Binder design against a Streptomyces FAD-binding domain-containing protein

The target is the FAD-binding domain-containing protein of Streptomyces sp. SS1-1: MRVPVGERRLRPGRPGRRADLDRPGVQDAVNLGWKLAAVARGTSPDSLLDTYHDERHPVGARLLMNTRAQGMIFLGGPEADPVRAVFGELMELEDVRRRLAGIVSHLDVTYDLGPGTHPLLGRRLPPRPLELPDGTRTGTPDLLHPARGVLLDLAGDPAPREAAARWTDTVTVVTARPEDPAAFAGATALLVRPDGHVAWAAGGDSARDDVAAGVDRLVEALHHCFGSPEVA

The starting design is an 82-residue minibinder: SLEFAEREFIKAAKKFLKKLRKGKIKSKKDLKVRAKRMFEKVIKKVRKEAGGGDVSEELVEYLFMMFEFLLEAVENEEEKNQ

The two are predicted to dock like this:
Amino acid sequence: MRVPVGERRLRPGRPGRRADLDRPGVQDAVNLGWKLAAVARGTSPDSLLDTYHDERHPVGARLLMNTRAQGMIFLGGPEADPVRAVFGELMELEDVRRRLAGIVSHLDVTYDLGPGTHPLLGRRLPPRPLELPDGTRTGTPDLLHPARGVLLDLAGDPAPREAAARWTDTVTVVTARPEDPAAFAGATALLVRPDGHVAWAAGGDSARDDVAAGVDRLVEALHHCFGSPEVA
Amino acid sequence: SLEFAEREFIKAAKKFLKKLRKGKIKSKKDLKVRAKRMFEKVIKKVRKEAGGGDVSEELVEYLFMMFEFLLEAVENEEEKNQ
């Protein structure tokens, strides 16, 4: 098998493909893309790129393993017939189908993004309805921007809002009321990366871990993801 | 290996982005030429680590995807600076 470098053209971005979260490669790209953009812009340190390896290497290794296994099962010769038969019987089980779908989708990935025990920490922000202070209804997916983080204030707490507001060019501060607070595991504030993953969380059971939920840790997460703040 | 390929990509991306920030990339055409050369160098290093043999198609596609995103990020930043 030759590397088809001459046959695979480098192309500018495809906005439609980036919006299609059904494809595993698109979700891997969402992690890398915002980090590359932030470093290219000069707003984040080069060390942000090192976190791609730490966060996505286990996911990428699992994908390559799964692709190789499928190739052996479905493209293998007659020697693979017994394995295909057993795999087919296993696929009749709903749990097996669901686990394999989860591997391919990558939608349930949790990154190790910092100290704390909040259930959303490291996870993708759930797609849930929110109400803005002016009564406008919106959803969490509408808050995300490829170039900006979001400080989502769910409780009207000025401390995390004021801390995050210092990142004028790289973080948007949003106060909103969740329609279903349980979907946010009782969070009172969340720092959300451009890829939708929660880098810091306050509220819920994390209230017993004041250090991890404190503003000092929020500021550390902001520096890690977005570099130095702008002077207001 | 995947680990080696990822580390080589990250090293190359850091060097490429430093050149971009220093203004050494003169045009959109120059940017694409430099990105292609960078990709070819990373692929060559990955093949050398594998002993000169074939590198799996899946790994090549993974690296290509990473380079597509580097190119997109850089092209978007150049357009904002116009």

Nothing here is measured; all structures and outcomes are computed predictions.

1. F64V replaces Phe64 on the binder's third helix, which lies against target loop residues Arg9 and Leu10. The edit likely disfavors complex formation, so the starting design remains the baseline. The mutant cannot be placed reliably on the target. Valine is probably too short to cover the surface that the ring reaches.

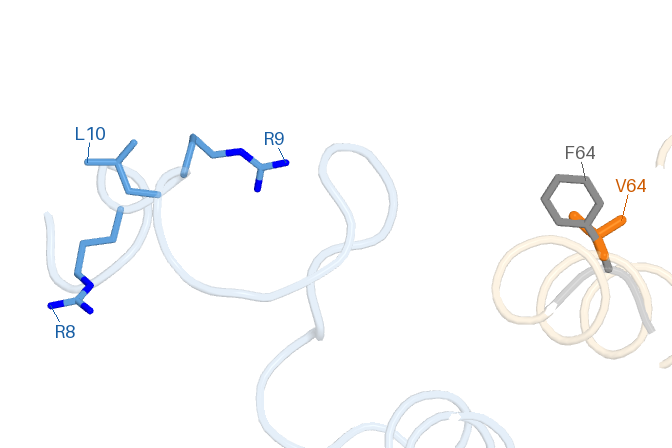
F64V beside target Arg8, Arg9 and Leu10, with the old side chain gray, the new one orange and the target's residues blue. The close-ups each come from a single predicted structure, whose polar contacts are dashed; the discussion ignores those that don't recur across predictions.

2. R47F and E72L replace Arg47 on the binder's second helix and Glu72 on its third, neither of which touches the target consistently. The pair is expected to weaken binding and is dropped. No dependable binding mode emerges, and the contacts do not show why or which edit is responsible.

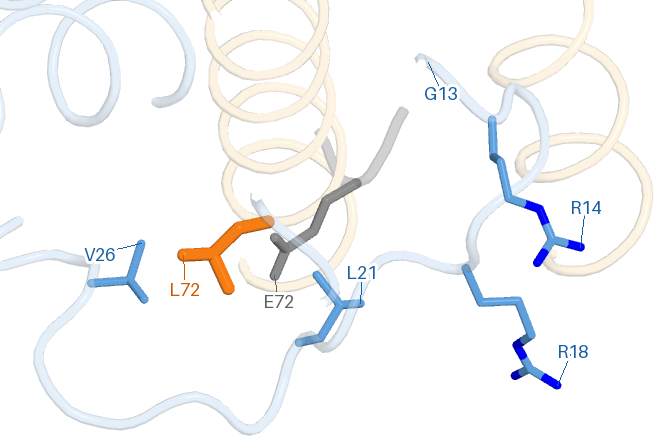
E72L with target Gly13, Arg14, Arg18, Leu21 and Val26.

3. K36E reverses the charge of binder Lys36, a second-helix residue with no lasting target contact. Predicted affinity rises, and this mutant becomes the baseline. Glu36 only grazes target Val5, while binder Leu2, Phe9 and Arg21 lose their respective contacts with target Ala61, Leu32 and Asp46. These changes do not explain the gain.

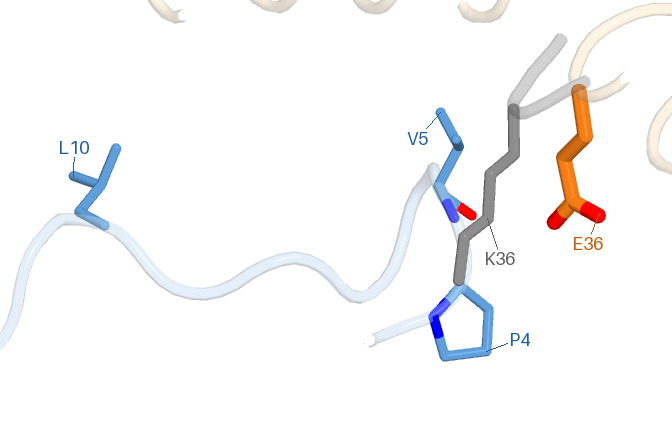
K36E with target Pro4, Val5 and Leu10.

4. E6S shortens Glu6 on the binder's first helix, which rests against target Tyr52 and hydrogen-bonds to target His53. Modelled recognition is poorer than in the baseline, so Glu6 stays. Serine keeps the hydrogen bond but loses Tyr52. The binder shifts, bringing its Glu3 against target His57 and restoring the salt bridge from its Arg21 to target Asp46. Those gains apparently cannot offset the lost packing.

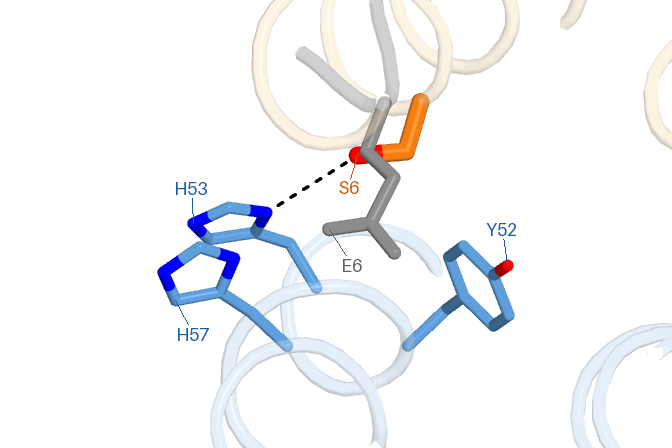
E6S with target Tyr52, His53 and His57.

5. M66F puts an aromatic ring in place of binder Met66, which reaches from the third helix to target Leu32 and Tyr52. Against the baseline, predicted binding is far weaker, and the edit is discarded. The binder's placement becomes uncertain. A rigid ring probably cannot fit where a flexible chain bends between these target residues.

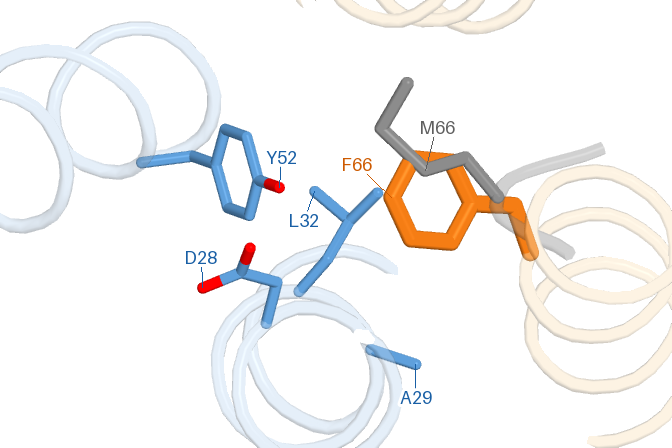
M66F with target Asp28, Ala29, Leu32 and Tyr52.

6. A73L enlarges binder Ala73, where the third helix meets target Leu36 and Ala37. Judged against the baseline, the computed hold is far looser, so alanine is retained. The prediction settles on no clear arrangement. The two helices likely approach so closely here that a methyl group fits but leucine pushes them apart.

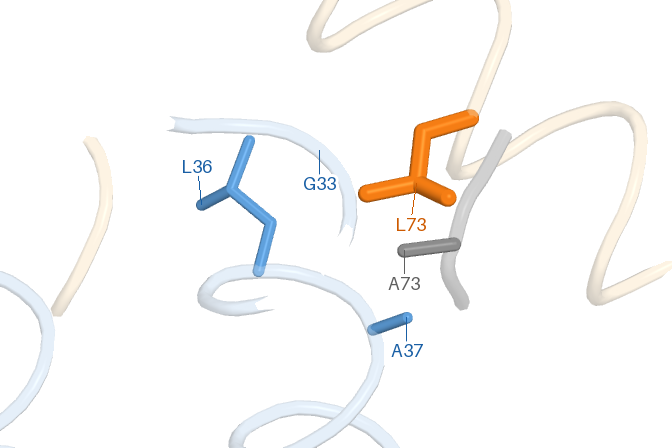
A73L with target Gly33, Leu36 and Ala37.

7. M66Q and F69L alter the binder's third helix, where Met66 contacts target Leu32 and Tyr52, and Phe69 contacts target Ala29. Together they likely favor complex formation, and both enter the baseline. In a shifted pose, Gln66 still meets target Leu32 and hydrogen-bonds to Tyr52, while Leu69 touches both Ala29 and Leu32. A polar partner for the tyrosine and a better-fitting aliphatic chain may each help, but their effects are not separated.

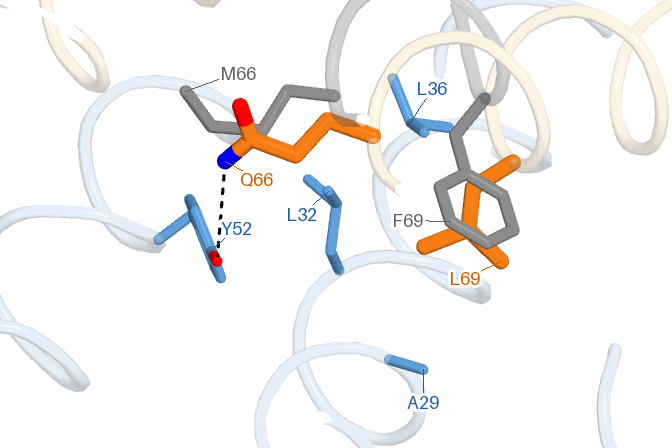
M66Q and F69L with target Ala29, Leu32, Leu36 and Tyr52.

8. E6T replaces binder Glu6, whose contact in the current pose is a hydrogen bond to target His53. The edit is expected to improve binding and is carried forward. Thr6 nestles against target Tyr52 and His53. Binder Ile10 also reaches Tyr52, and binder Tyr62 gains packing and a hydrogen bond with target Asp28. Threonine's methyl group, which serine lacks, plausibly supplies the nonpolar surface that suits these rings.

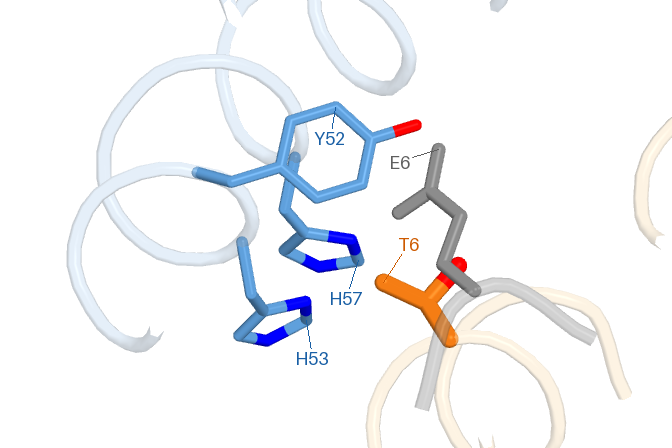
E6T with target Tyr52, His53 and His57.

9. V60L lengthens binder Val60, a third-helix residue with no regular target partner. Predicted affinity stays about level, and the baseline is unchanged. Leu60 finds no partner either, which may explain the tolerance, although the pose moves and binder Tyr62 loses its hydrogen bond to target Asp28.

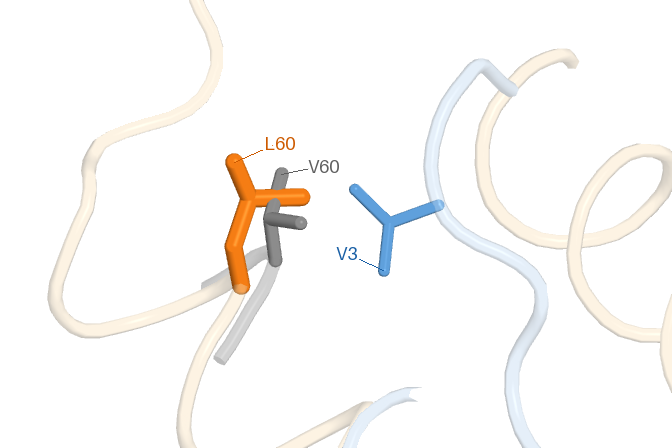
V60L with target Val3.

10. E40P and V60M replace binder Glu40, which leans on target Val5 from the second helix, and binder Val60, which has no consistent contact. Computed recognition is poorer than in the baseline, and neither edit is kept. The pose shifts, neither new residue engages the target, and binder Phe64 loses contact with target Arg8. Proline lacks a backbone amide hydrogen and may distort the helix, though methionine could also contribute.

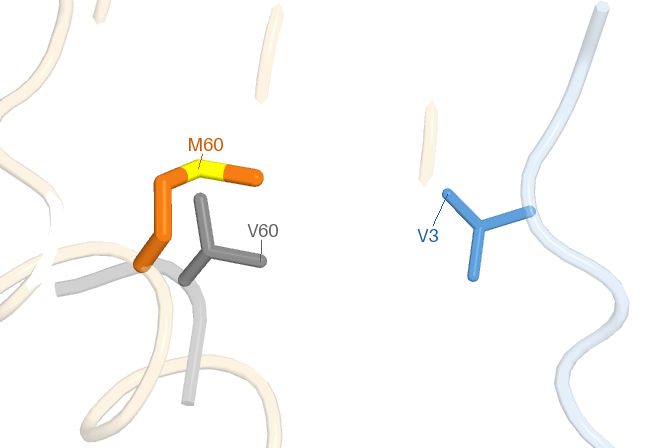
V60M with target Val3.

11. D54F swaps Asp54, a binder loop residue that makes no sustained target contact, for an aromatic one. Compared with the baseline, predicted binding is roughly equivalent, so Asp54 remains. The binder repositions, but Phe54 gains no lasting contact. Extra hydrophobic surface presumably offers little without a partner to cover it.

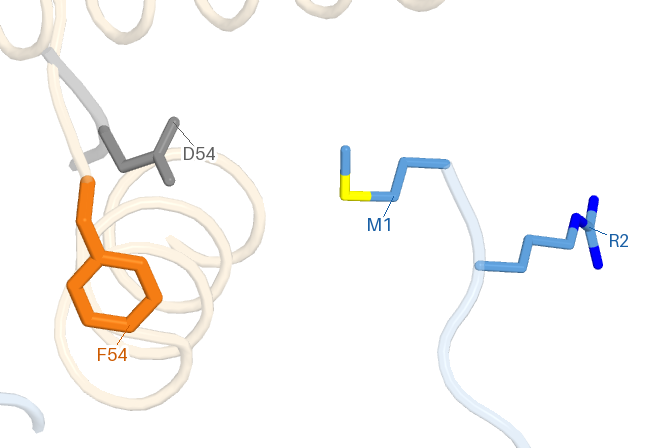
D54F with target Met1 and Arg2.

12. E40A trims binder Glu40, which touches target Val5. The modelled hold is neither firmer nor looser than the baseline's, and the edit is not adopted. Ala40 gives up the Val5 contact, which therefore seems dispensable. Losing that contact is thus unlikely to explain mutant 10 by itself.

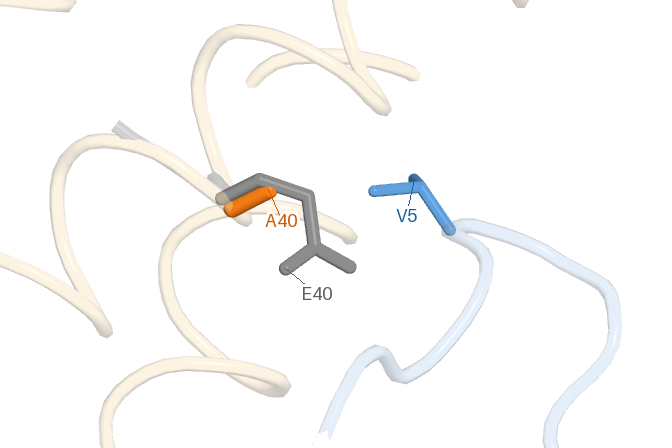
E40A with target Val5.

13. R47K keeps the positive charge of binder Arg47, which now brushes target Val5. The edit likely leaves complex formation about the same, and the baseline stands. Lys47 has no persistent contact, suggesting that the arginine's glancing touch contributes little.

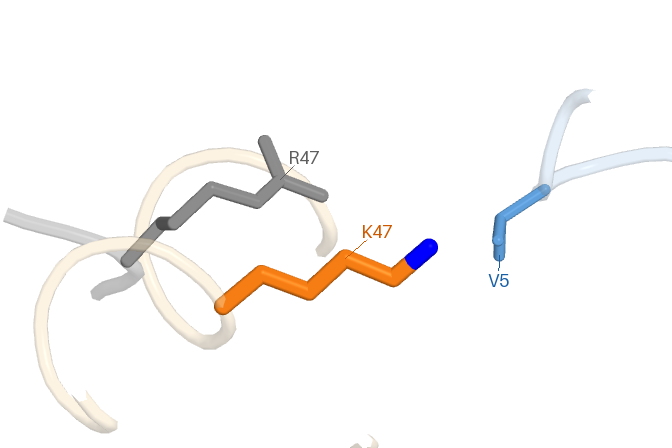
R47K with target Val5.

14. R21Y and E61Y introduce tyrosines on the binder's first and third helices. Arg21 lightly contacts target Val39, Arg41 and Gly42, while Glu61 forms a salt bridge with target Arg8. The pair is expected to weaken binding greatly and is rejected. No reliable pose is found. Losing the salt bridge is a plausible cause, but so is a bulky ring at position 21.

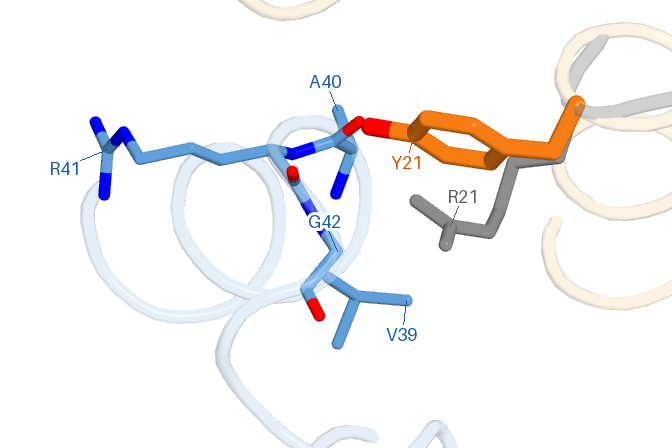
R21Y, with the mutant laid onto the earlier design's pose, beside target Val39, Ala40, Arg41 and Gly42.

15. I43L moves the side-chain branch of binder Ile43, which skims target Val5 from the second helix. Computed affinity stays near that of the baseline, which keeps Ile43. Leu43 makes no regular contact, and a shift in pose brings binder Phe64 against target Val3. Position 43 appears peripheral to the interface.

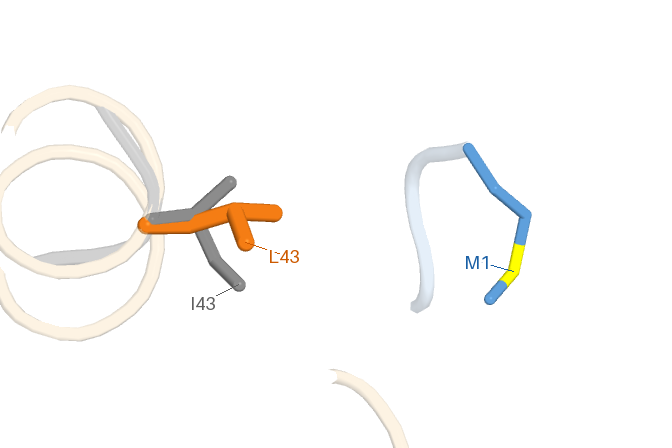
I43L, with the old binder laid onto the new pose, beside target Met1.

16. R21N shortens and neutralizes binder Arg21, at the fringe of target Val39, Arg41 and Gly42. Predicted recognition is about equal to the baseline's, so the edit is left out. Asn21 hydrogen-bonds to the backbone of target Val39. Arginine thus seems unnecessary here, which points toward E61Y in mutant 14 without showing that tyrosine fits at position 21.

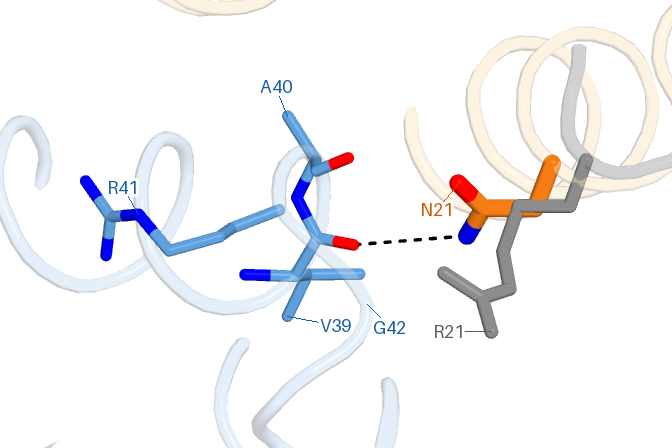
R21N with target Val39, Ala40, Arg41 and Gly42.

17. I10Q places an amide at binder Ile10, a first-helix residue seated against target Leu49 and Tyr52. Relative to the baseline, modelled binding is far weaker, and isoleucine stays. The mutant has no well-defined position on the target. Glutamine probably sacrifices hydrophobic packing and brings a polar group into a largely nonpolar patch.

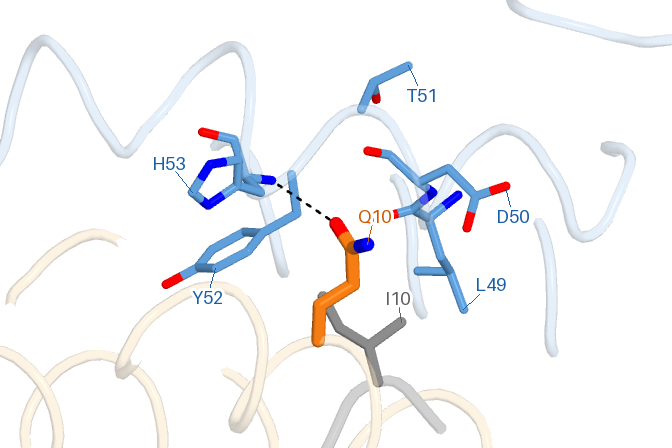
I10Q with target Leu49, Asp50, Thr51, Tyr52 and His53.

18. Q66R adds a positive charge at binder Gln66, which touches target Leu32 and hydrogen-bonds to target Tyr52. The predicted hold is about as firm as the baseline's, so Gln66 is retained. Arg66 preserves both interactions and adds packing and a salt bridge with target Asp28. Binder Glu68 gains contact with target Leu10 and a hydrogen bond to the backbone of target Arg11. However, binder Tyr62 lets go of Asp28, so the gains and losses may cancel.

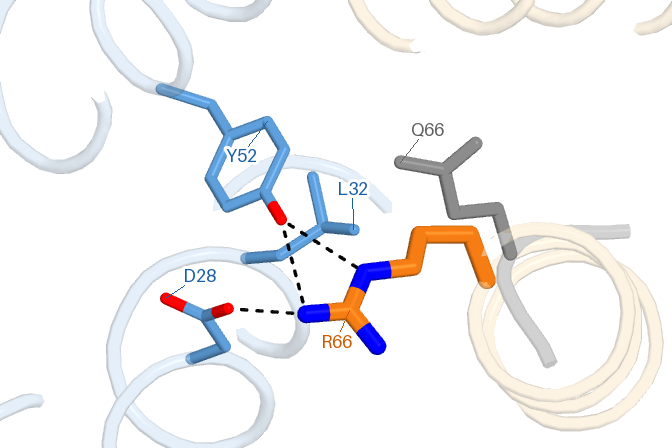
Q66R with target Asp28, Leu32 and Tyr52.

The best design overall carries E6T, K36E, M66Q and F69L. It is predicted to bind far better than the starting design, and its interface is modelled with confidence.

Its sequence is: SLEFATREFIKAAKKFLKKLRKGKIKSKKDLKVRAERMFEKVIKKVRKEAGGGDVSEELVEYLFMQFELLLEAVENEEEKNQ

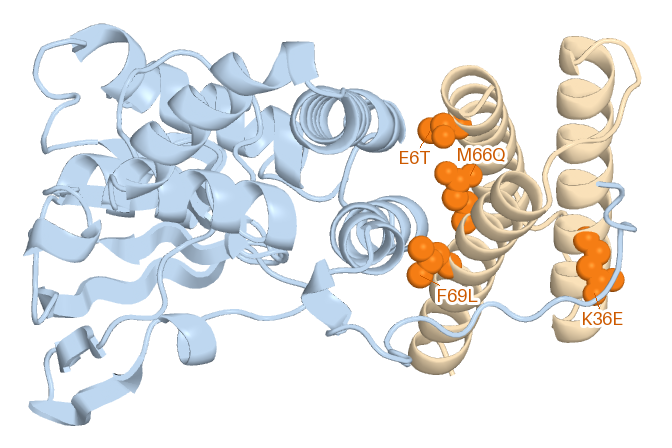
The whole final complex, with the target pale blue, the binder pale orange and the side chains that differ from the start as orange spheres.

For this target, the predictions favor a closely fitted, largely hydrophobic face built from the binder's first and third helices. On the first helix, they favor threonine at position 6, against target Tyr52 and His53, and a nonpolar side chain such as isoleucine at 10, against target Leu49 and Tyr52. On the third, they favor a large ring at 64, beside target Arg8 and Arg9, and a small residue at 73, facing target Leu36 and Ala37. Binder position 66 appears to need a flexible chain reaching target Leu32 and Tyr52. Glutamine paired with leucine at 69 serves well, and arginine does about as well in its place.

Around this core, the favored design has salt bridges from binder Lys14, Glu61 and Glu77 to target Asp50, Arg8 and Arg41, respectively, though none is tested alone. Glutamate is preferred to lysine at binder position 36 for reasons the contacts do not reveal, while the single edits at 21, 40, 43, 47, 54 and 60 make little difference. The predictions argue against serine at 6, glutamine at 10, valine at 64, phenylalanine at 66 and leucine at 73. Less directly, because the evidence comes from paired edits, they also discourage proline within the second helix and replacing charged helix residues with bulky, less polar ones.